Designing a nanobody against a Chloroflexota pyridoxamine 5'-phosphate oxidase N-terminal domain protein

The surface this nanobody covers is a patch of largely hydrophobic strands, bordered by helices and loops that mix charged and nonpolar side chains. It belongs to a pyridoxamine 5'-phosphate oxidase N-terminal domain-containing protein from Chloroflexota. The binder's framework and CDR2 lie against the strands, while CDR3 reaches toward the helices. All structures and binding effects here are computed, and experiments might show something different.

The target sequence is: MAVFTPEQEEYVRARQVCVLGTGKRDGSPQLSMVTYLYDGMYLLISTTRASAKYANARHQPSVAVLVPDGRKQVVVYGTAEILEGKERDAAIIAIRAHQGDPLPADYDLERFGRRLDELRRIVIRVTPERAFSND

The starting nanobody, our first lead, is: QVQLVESGGGLVQAGGSLRLSCAASGSIRKLAAMGWYRQAPGKQRELVAAIARDGSTWYGDFVKGRFTISRGNAKNTVYLQMNSLSVEDTAVYYCAALESDEDFGDREYWGQGTQVTVSS

Numbering runs sequentially along each chain, with no antibody scheme, and every edit is to the binder.

We begin with W58F in CDR2, where the tryptophan rests on target V19, L31, L66 and P68. The edit is predicted to be harmful. Phenylalanine no longer reaches target L31, and binder L47 also loses target L31 and S32. Binder Q44 gains a hydrogen bond to target S28, but that apparently cannot offset the thinner hydrophobic cover. We keep tryptophan.

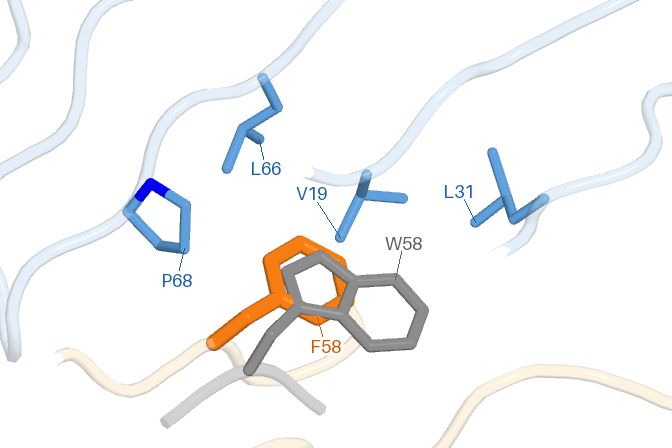
W58F is shown with the old side chain in gray, the new one in orange, and target V19, L31, L66 and P68 in blue. Here and below, any dashes link polar atoms that lie close in one sampled model; some don't hold up in repeat predictions, and the text doesn't count them.

Next is E102G, at a CDR3 glutamate with no lasting target contact. The result is a large predicted gain, and this becomes the current lead. The backbones of binder G102 and D103 now hydrogen-bond to target R96, although binder D106 loses its bond to the target T35 backbone. Plausibly, removing a negative charge lets this acidic loop settle near target D101.

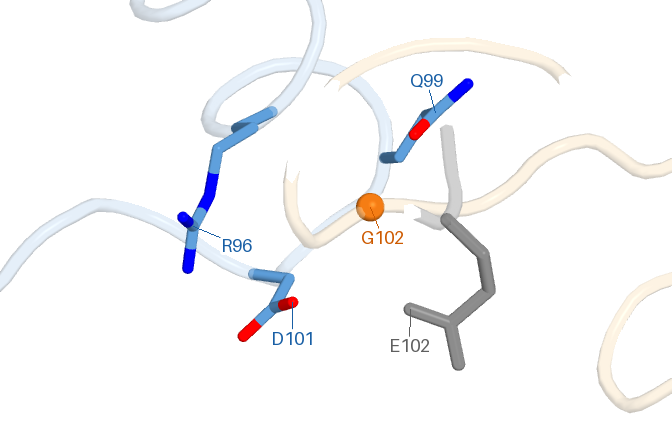
E102G appears beside target R96, Q99 and D101.

S56T adds a methyl group to a CDR2 serine that lies against target D69. The modelled interface deteriorates sharply. Threonine touches target P68 as well as D69, so the contacts alone do not explain the loss; perhaps a branched side chain fits this turn poorly. Serine stays.

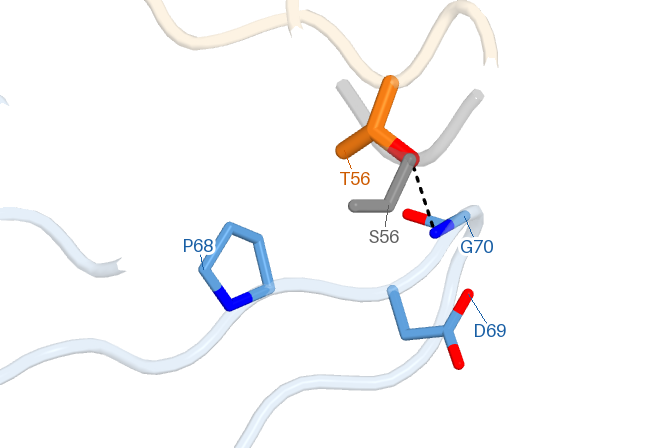
S56T is drawn with target P68, D69 and G70.

Now consider A32T+M34F+W58I. In CDR1, A32 grazes target V17 and T35, and M34 grazes target M33, while W58 covers its hydrophobic patch. The combination is predicted to be strongly deleterious and is dropped. The binder cannot be placed reliably, so we have no new contacts to read and cannot single out an edit.

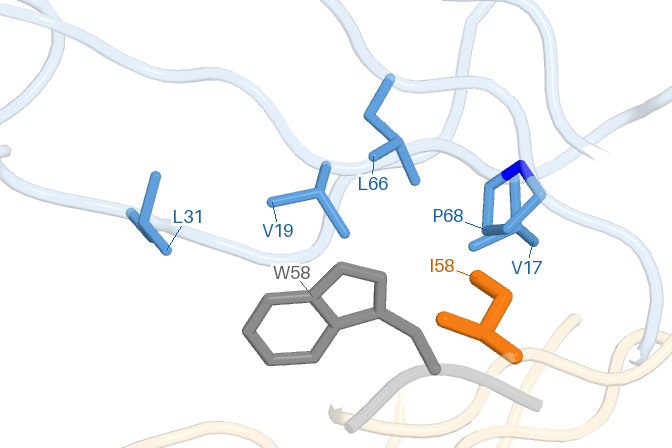
W58I is shown with target V17, V19, L31, L66 and P68.

S56N+W58F+F104T revisits both CDR2 sites and replaces a CDR3 phenylalanine nestled against target F112, R115, L116 and L119. This design is predicted to bind more weakly, so the current lead stands. N56 adds contact with target P68, F58 misses target L31, and T104 retains only target L119 and a backbone bond to target R121. Binder D103 also releases target R96. Shrinking both aromatic residues may be the cost.

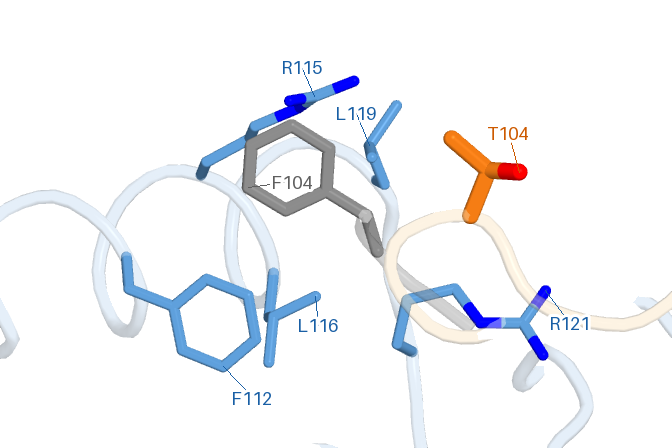
F104T appears among target F112, R115, L116, L119 and R121.

S100K+D103E+F104T stays within CDR3. S100 only brushes target Q99, D103 bonds through its backbone to target R96 while sitting near the like-charged target D101, and F104 leans on the helical patch. The modelled interface improves, and all three edits carry forward. K100 hydrogen-bonds to target Q16 and lies along target Q99, while E103 forms a salt bridge with target R115. T104 contacts target R121 and makes a backbone bond to target S46, and the binder G105 backbone engages target Q99. Longer charged side chains seem to reach new partners, though no edit can take sole credit.

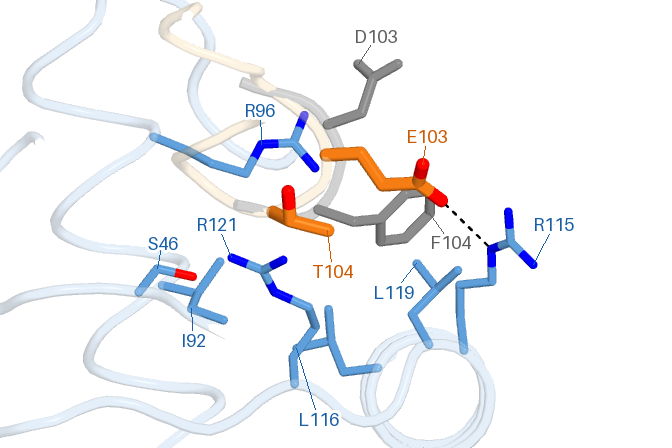
F104T and D103E are shown with target residues including S46, R96, R115 and R121.

In L98G+D101M+T104S, the outgoing leucine sits on target M33, V34 and T35, binder D101 skims target Q99, and T104 engages target S46 and R121. We see a large predicted loss and keep the current lead. No dependable bound arrangement emerges. Glycine would remove strand packing and loosen the base of CDR3, a reasonable suspect, although the other edits may contribute.

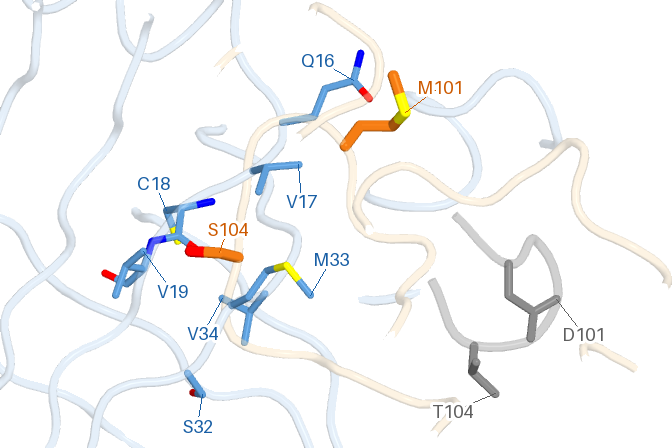
T104S and D101M are shown with the variant laid onto the earlier pose, alongside target residues including Q16, V17, M33 and V34.

What about T57L+K100Y+G102Y? Binder T57 is at the fringe of target P68 and G70, K100 contacts target Q16 and Q99, and the G102 backbone bonds to target R96. The set is predicted to be neutral and is not adopted. Y100 loses the hydrogen bond but adds packing against target T35. Y102 keeps the backbone bond and touches target D101, which gains salt bridges from binder R29 and K30. These changes may offset one another, and glycine does not appear essential at 102.

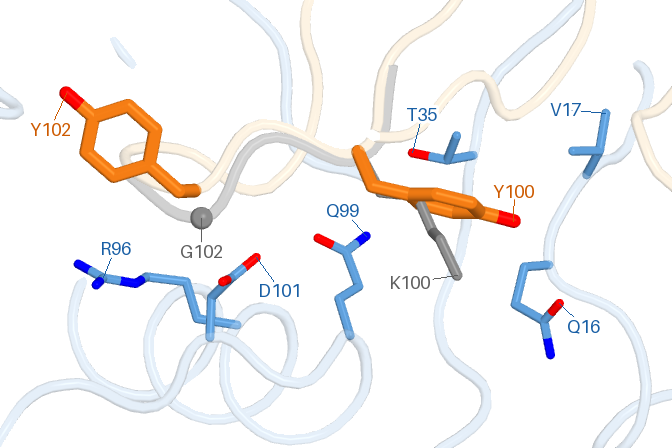
K100Y and G102Y appear with target Q16, V17, T35, R96, Q99 and D101.

A50N changes a CDR2 alanine that rests on target M33. It is predicted to be very harmful, so alanine stays. Asparagine still touches the methionine, but binder T104 trades target S46 and R121 for L119, and binder G105 loses target Q99. A larger, polar group at this hydrophobic contact probably shifts the binder enough to disturb CDR3.

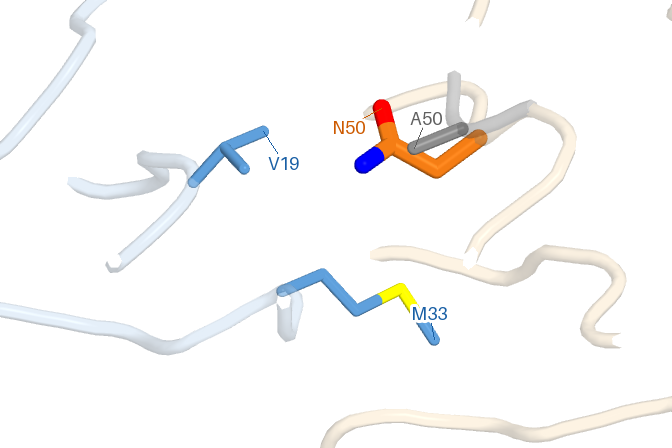
A50N is drawn beside target V19 and M33.

G35A+T57S+G105S touches every CDR. Binder G35 lies just within reach of target M33, T57 skirts target P68 and G70, and the G105 backbone bonds to target Q99. The design is predicted to bind far more weakly and is set aside. A35 now presses on target M33, and the S105 backbone switches to target R121. Binder Y37 and K100 lose packing on target S32 and Q16 respectively, and binder T104 loses its bond to target S46. Added bulk at 35 or 105 may displace these neighbours.

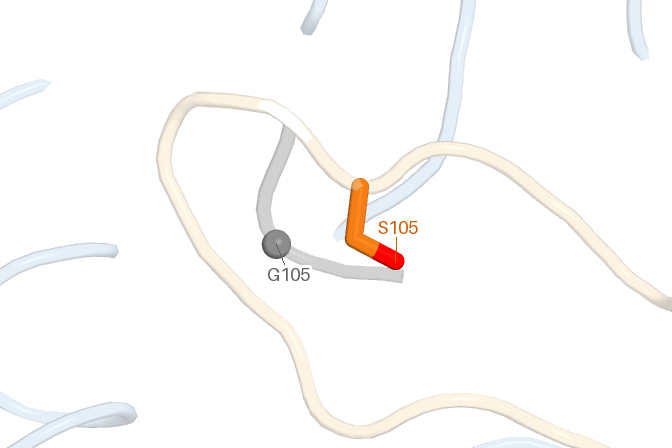
G105S is shown with the old binder laid onto the new pose and no target residue near enough to draw.

With S56G+G102L, we edit a serine that now hydrogen-bonds to target D69 and the glycine whose backbone meets target R96. The outcome is a predicted loss, and neither edit is kept. G56 hardly reaches the target, while L102 preserves the backbone bond and adds contact with target D101. The missing serine hydroxyl seems the likelier cause.

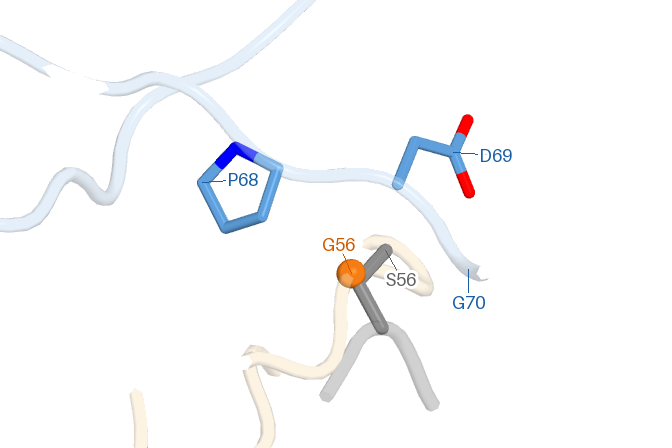
S56G appears next to target P68, D69 and G70.

W58F+K100I+E103D alters the tryptophan on the strands, the lysine bonded to target Q16 and the glutamate paired with target R115. Together they are predicted to be deleterious, leaving the current lead in place. F58 loses target P68, I100 keeps only target Q99, and D103 makes no salt bridge. The backbone bonds to target S46 and Q99 also vanish. Each replacement may lack the reach of the original.

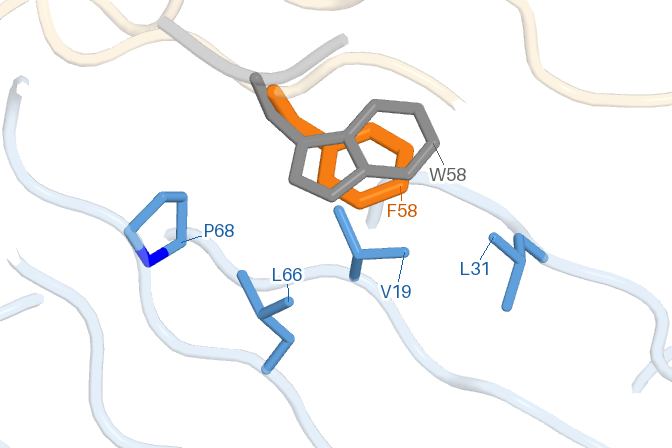
W58F is drawn against target V19, L31, L66 and P68.

In G105A+D106S, the old glycine bonds to target Q99, while the aspartate hydrogen-bonds to target T35, touches target S46 and makes a backbone bond to target R121. The pair is predicted to be beneficial and joins the current lead. Those hydrogen bonds all survive, and the A105 methyl meets target I95, though binder K100 packs less against target Q16. The new hydrophobic contact, the lower negative charge, or both could be responsible.

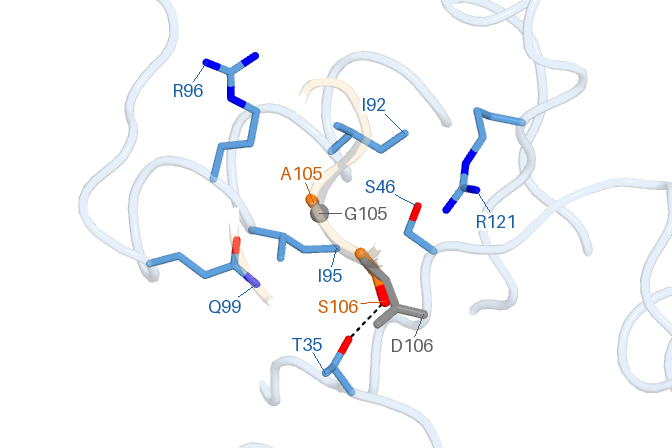
G105A and D106S are shown with target residues including T35, S46, I95, Q99 and R121.

A32S+W58I+E103Q changes an alanine at the edge of target V17 and T35, the CDR2 tryptophan, and a glutamate that pairs with target R115 and also lies against target L119. The modelled interface deteriorates greatly, and we discard the design. S32 remains peripheral, I58 misses target L31, and Q103 only brushes the helices. Binder L47 and A52 also lose target S32 and V17 respectively. Lost ring surface and lost charge probably both matter.

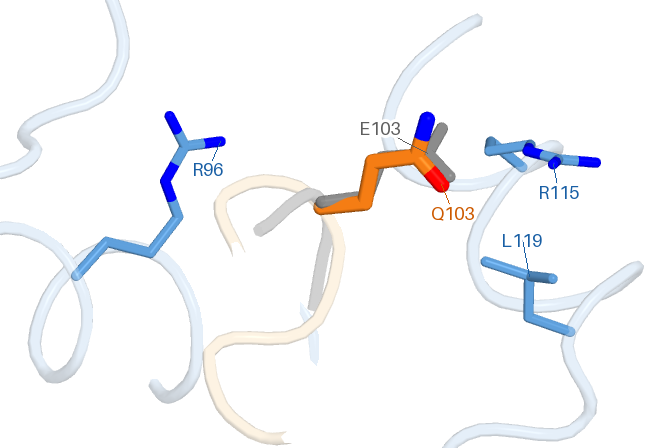
E103Q appears with target R96, R115 and L119.

A96H+E103K enlarges a CDR3 alanine that scarcely meets target M33 and reverses the charge facing target R115. The predicted loss is large, so neither edit carries forward. H96 adds no firm contact, and K103 leaves target R115 for the outskirts of target R96 and D101. Despite some new packing elsewhere, binder K100 loses target Q16 and Q99, and binder T104 loses target S46. Repulsion between lysine and arginine plausibly unsettles the loop.

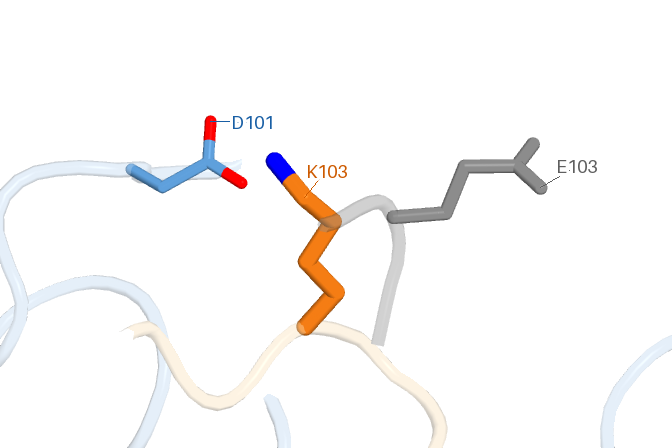
E103K is shown near target D101, with the old binder laid onto the new pose.

The best design overall carries S100K+E102G+D103E+F104T+G105A+D106S, all in CDR3. It is predicted to bind much more tightly than the start, with a confidently modelled interface.

Its sequence is: QVQLVESGGGLVQAGGSLRLSCAASGSIRKLAAMGWYRQAPGKQRELVAAIARDGSTWYGDFVKGRFTISRGNAKNTVYLQMNSLSVEDTAVYYCAALEKDGETASREYWGQGTQVTVSS

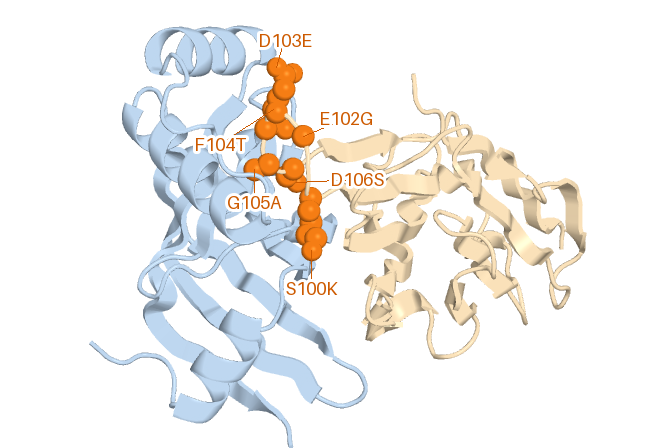
The final complex has the target in pale blue, the binder in pale orange and the changed side chains as orange spheres.

So what does this target want? On the strands, the predictions favor a broad aromatic ring at binder 58, a small nonpolar residue at 50 against target M33, and serine at 56 beside target D69. Binder Y37, L47 and L98 complete that packing. Along CDR3, they favor dropping the acid at 102 and, as combinations, lysine at 100 for target Q16, glutamate at 103 for target R115, and compact residues at 104 to 106 that let the backbone form hydrogen bonds. They argue against shrinking W58, branching at 56 or putting a larger polar group at 50. Less certainly, because those edits come in groups, they also argue against stripping the L98 side chain or shortening, neutralizing or reversing the charge of E103.